Side-chain replacements in a minibinder against bacterial thioredoxin

The target was bacterial thioredoxin: MSEKIANLTAETFKLTVNSSQTPVLVDFWAPWCGPCKAIAPILEELAVELNGKLAIAKLNIDEHDSIPAEYGVRAIPTMILFKGGKVAETLVGLMPKETLKAKLKAHLN

The starting binder was: GLLEKLKEARKLLEEAVEEFYAGEPDMDGSPLAQLKYYVEEIIEGYEKGDVERVKKFIRLIRKRRSFLDERELKVYNKVMEVVDAVDEDVN

All structures and binding effects described here were computed, and would need confirming by experiment.

The first variant had asparagine in place of the binder's Asp69, and its interface was predicted to be about as stable as before. Both side chains only grazed the target's Arg74 from a loop, which suggested that the negative charge contributed little there. The starting design was retained.

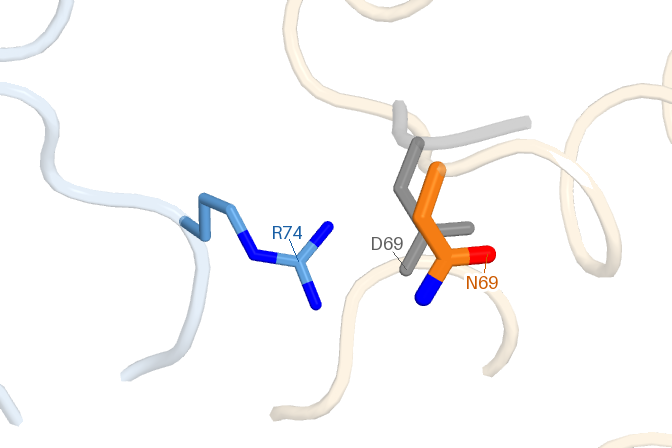
Asparagine (orange) in place of the binder's Asp69 (gray), with the target's Arg74 in blue. These views use one predicted model apiece and draw its polar contacts as dashes; the description keeps to bonds found in a majority of the models.

The variant with isoleucine in place of Phe67 gained predicted affinity and became the best design so far. From the binder's third helix, phenylalanine had rested against the target's Pro68, Ala69 and Val73. Isoleucine packed against the target's Arg74 instead, preserving a backbone hydrogen bond to it. Elsewhere, binder Leu60 reached target Asp65 and binder Arg64 bonded to the backbone of target Val73, while binder Asp26 lost its packing. The compact hydrocarbon may have suited the nonpolar stem of Arg74, though these other adjustments could also have contributed.

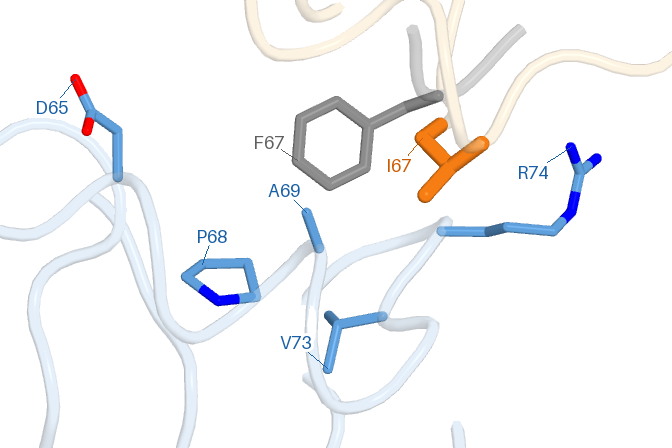
Isoleucine in place of Phe67, with target Asp65, Pro68, Ala69, Val73 and Arg74.

Carrying tryptophan in place of Leu68, the binder was expected to bind worse than the best design so far. The larger loop residue made only the same glancing contact with the target's Arg74. Binder Leu60 and Arg64 lost their new contacts, although Asp26 regained one. The ring perhaps disturbed its surroundings without adding useful packing, and leucine stayed.

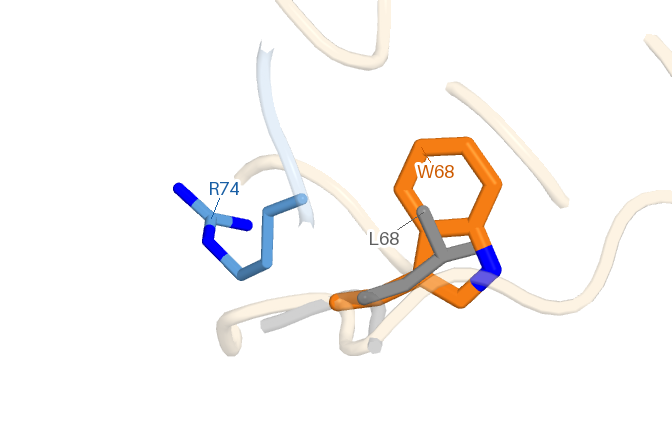
Tryptophan in place of Leu68, with target Arg74.

With tryptophan in place of Glu72, the modelled interface was far less stable. Glutamate, in the binder's fourth helix, had formed a salt bridge with the target's Arg74, which a neutral ring cannot do. The variant could not be placed reliably on the target, so the lost charge pair was only a likely cause. Glu72 was kept.

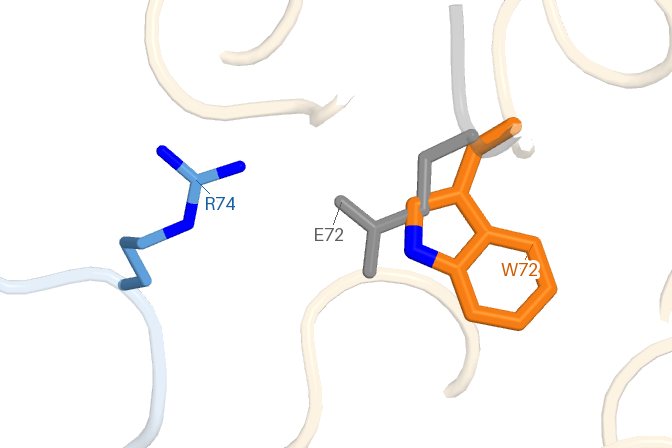
Tryptophan in place of Glu72, with target Arg74.

The variant with lysine in place of Tyr38 roughly kept its predicted affinity. At this position in the second helix, a hydrogen bond to the target's Asp62 became a salt bridge. Charged groups must shed some bound water to pair, which may explain why the exchange brought no clear benefit. Lysine was not adopted.

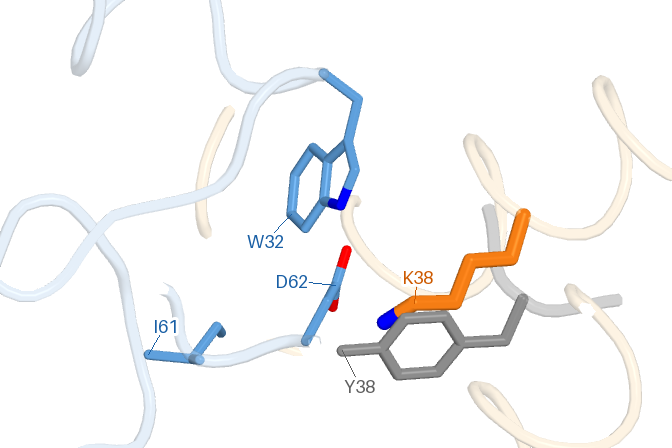
Lysine in place of Tyr38, with target Trp32, Ile61 and Asp62.

Carrying aspartate in place of Ile67, the binder was predicted to bind far worse than the best design so far. Isoleucine had supplied packing and a backbone hydrogen bond to the target's Arg74, whereas aspartate gave no trustworthy complex to inspect. Despite the nearby positive charge, the position seemed to need a nonpolar side chain, as both phenylalanine and isoleucine had provided. Ile67 remained.

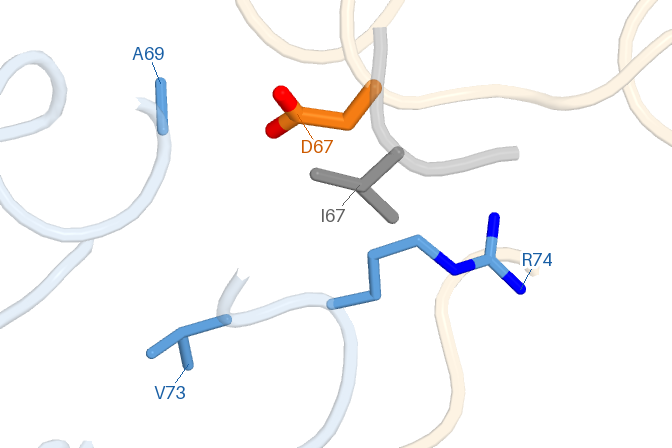
Aspartate in place of Ile67, with target Ala69, Val73 and Arg74.

The interface with methionine in place of Tyr38 was computed to be about as stable as before. The binder shifted, trading the hydrogen bond to target Asp62 for packing against target Trp32. Binder Asp26 gained contacts with target Ala75 and Val92, and binder Gln34 with target Ile76, while the third helix lost contacts with target Asp65 and Val73. Gains and losses plausibly cancelled, and tyrosine stayed.

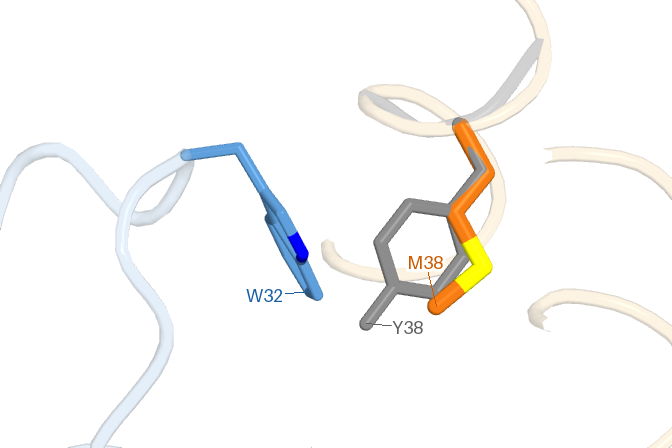
Methionine in place of Tyr38, with target Trp32 and the old binder laid onto the new pose.

The variant with arginine in place of Lys63 held about the same predicted affinity. Both residues lay against the target's Asp65 from the third helix, and arginine added a salt bridge to it. Lysine may already have supplied much of that attraction through its own positive charge, and it was retained.

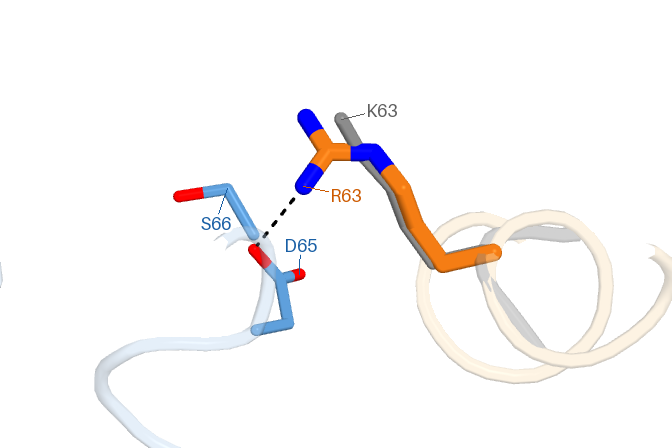
Arginine in place of Lys63, with target Asp65 and Ser66.

Carrying phenylalanine in place of Arg64, the binder was expected to bind much worse than the best design so far. From the third helix, arginine had donated hydrogen bonds to the backbone of the target's Val73 and Arg74. No dependable arrangement emerged for the variant, but a rigid ring with neither charge nor hydrogen bond donors was presumably a poor substitute. Arg64 stayed.

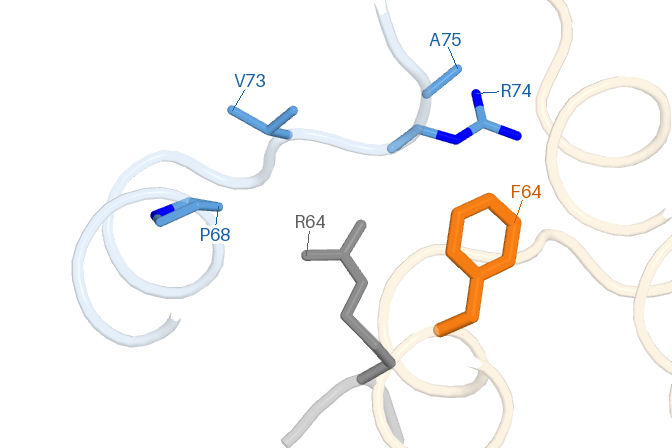
Phenylalanine in place of Arg64, with target Pro68, Val73, Arg74 and Ala75.

With isoleucine in place of Tyr38, the predicted interface was more stable, and this variant became the best design so far. The hydrogen bond to target Asp62 gave way to packing against target Trp32, and the binder shifted with the same gains and losses seen for methionine. Contacts alone therefore did not explain the difference. One possibility was that isoleucine, being branched and less flexible, gave up less freedom on settling against the ring.

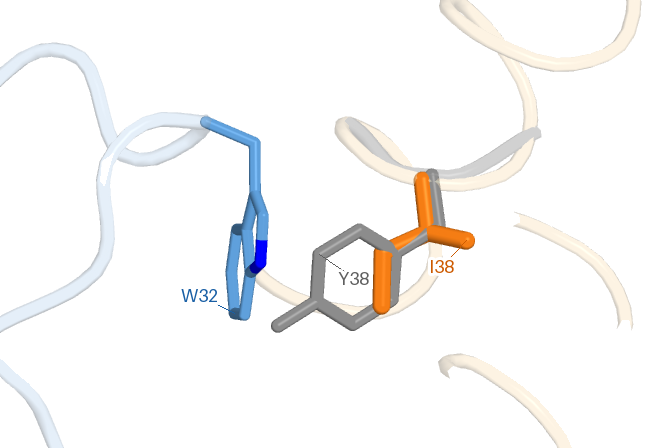
Isoleucine in place of Tyr38, with target Trp32 and the old binder laid onto the new pose.

The variant with isoleucine in place of Tyr37 lost a great deal of predicted affinity. In the second helix, tyrosine had spanned the target's Trp32, Cys33 and Pro35, while isoleucine reached only Trp32. New contacts from binder Arg64 to target Trp32, Ile61 and Asp62 did not compensate. The broad ring apparently covered this patch better, and Tyr37 was kept.

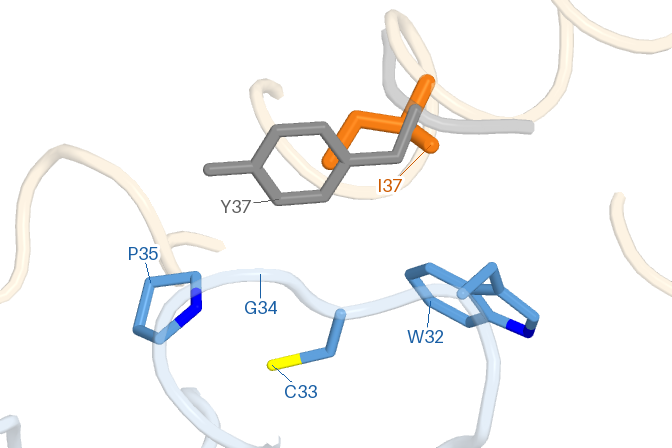
Isoleucine in place of Tyr37, with target Trp32, Cys33, Gly34 and Pro35.

Carrying glycine in place of Asp26, the binder was predicted to bind better than the best design so far, and the replacement was carried forward. Aspartate had pressed against the target's Ala75 and Val92 from a loop, whereas glycine only brushed those residues and the target's Gly93. Less contact may have helped because holding a charge against nonpolar groups is costly. Glycine might also have let the loop relax.

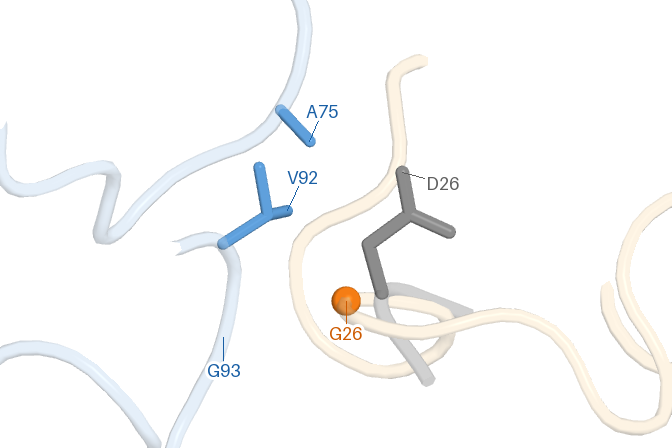
Glycine in place of Asp26, with target Ala75, Val92 and Gly93.

The interface with aspartate in place of Leu60 was computed to be less stable. Leucine, in the third helix, had leaned on the target's Asp62, and the replacement brought two negative charges close together. Repulsion probably outweighed a new contact between binder Arg64 and target Trp32. The variant was set aside.

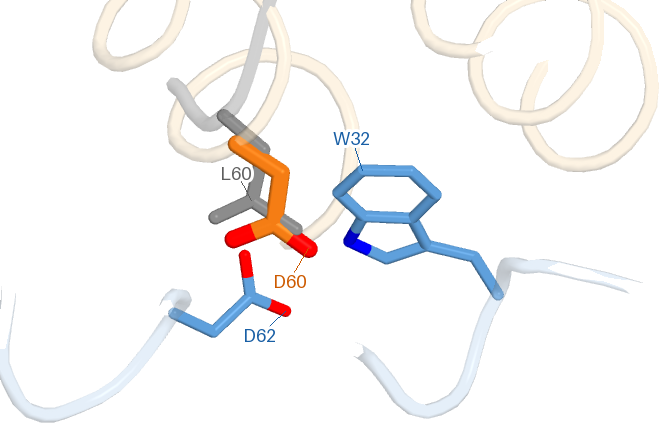
Aspartate in place of Leu60, with target Trp32 and Asp62.

The variant with leucine in place of Arg64 suffered a large loss of predicted affinity. By this stage arginine only skimmed the target's Ile61 and Arg74, yet leucine left the binder without a reliable placement. Those light contacts did not explain such a loss. Since phenylalanine had also fared badly, the charge or long polar reach of arginine may have mattered, and it was again retained.

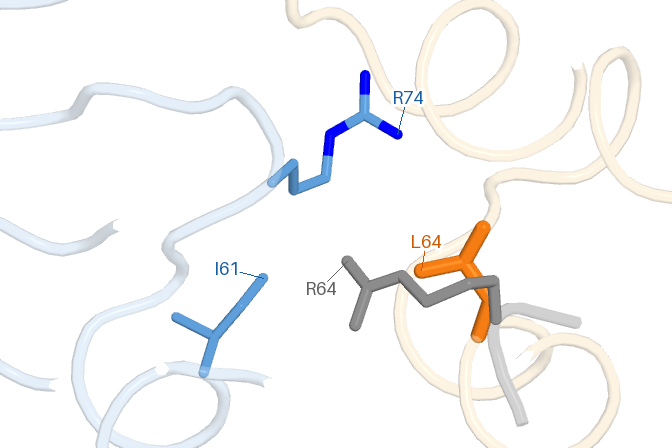
Leucine in place of Arg64, with target Ile61 and Arg74.

Carrying isoleucine in place of Leu60, the binder was expected to bind better than the best design so far, and took over that role. Leucine had touched the target's Asp62, while isoleucine lay against the target's Trp32. Moving the branch point seemed to give this hydrocarbon a more suitable partner, an aromatic ring instead of an acid.

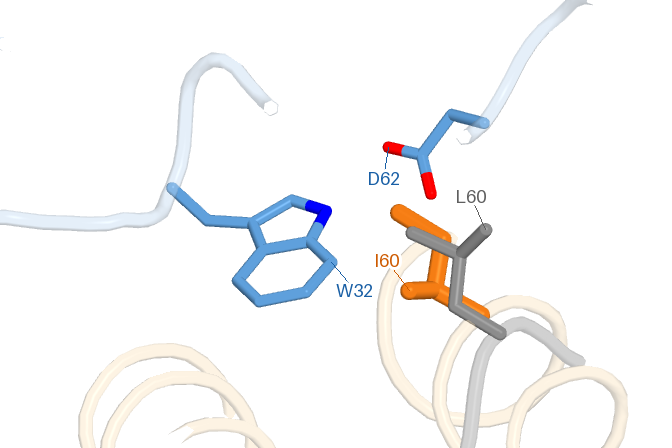
Isoleucine in place of Leu60, with target Trp32 and Asp62.

With tyrosine in place of Gly29, the modelled interface was far less stable. This loop position kept its backbone hydrogen bond with the target's Ile76. Tyrosine added packing against the target's Pro35, Ile76, Pro77, Gly93 and Leu94, plus a hydrogen bond to the Leu94 backbone. The richer contacts did not account for the result, though fitting a large ring there may have strained the loop. Gly29 stayed.

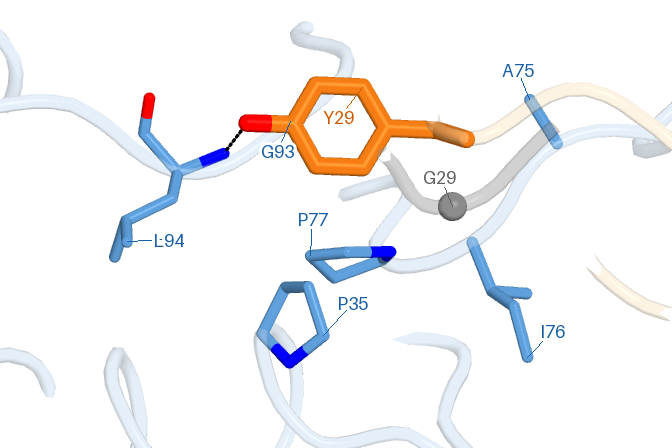
Tyrosine in place of Gly29, with target Pro35, Ala75, Ile76, Pro77, Gly93 and Leu94.

The best design overall had glycine in place of Asp26 and isoleucine in place of Tyr38, Leu60 and Phe67. It was predicted to bind far better than the start, with a confidently modelled interface.

Its sequence was: GLLEKLKEARKLLEEAVEEFYAGEPGMDGSPLAQLKYIVEEIIEGYEKGDVERVKKFIRIIRKRRSILDERELKVYNKVMEVVDAVDEDVN

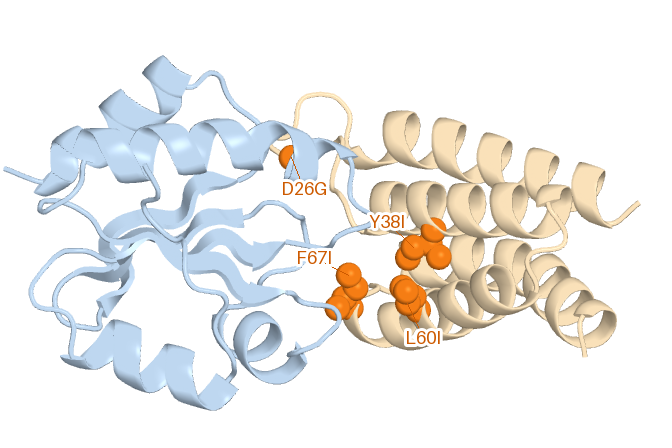
The final complex, with the target pale blue, the binder pale orange and the side chains that differ from the start as orange spheres.

Taken together, the predictions favored a binder built around the target's Trp32 and Arg74. The binder's Gln34, Tyr37, Ile38, Phe57, Ile60 and Arg64 gathered around Trp32. Here the preferred side chains were isoleucine at binder positions 38 and 60, a broad aromatic ring at 37, and arginine over a nonpolar residue at 64. Target Arg74 was best served by compact nonpolar packing from binder Ile67 and a salt bridge from Glu72, alongside contacts from Pro31 and Gln34. In the binder's loop, glycine was favored at 26 and at 29, where the backbone bonded to the target's Ile76.

The predictions disfavored aspartate at binder positions 26, 60 and 67, and the bulky rings tried at 29, 64, 68 and 72. Extra salt bridges from positions 38 and 63 brought no clear gain, so the fit of each side chain to its surroundings appeared to matter more than adding contacts.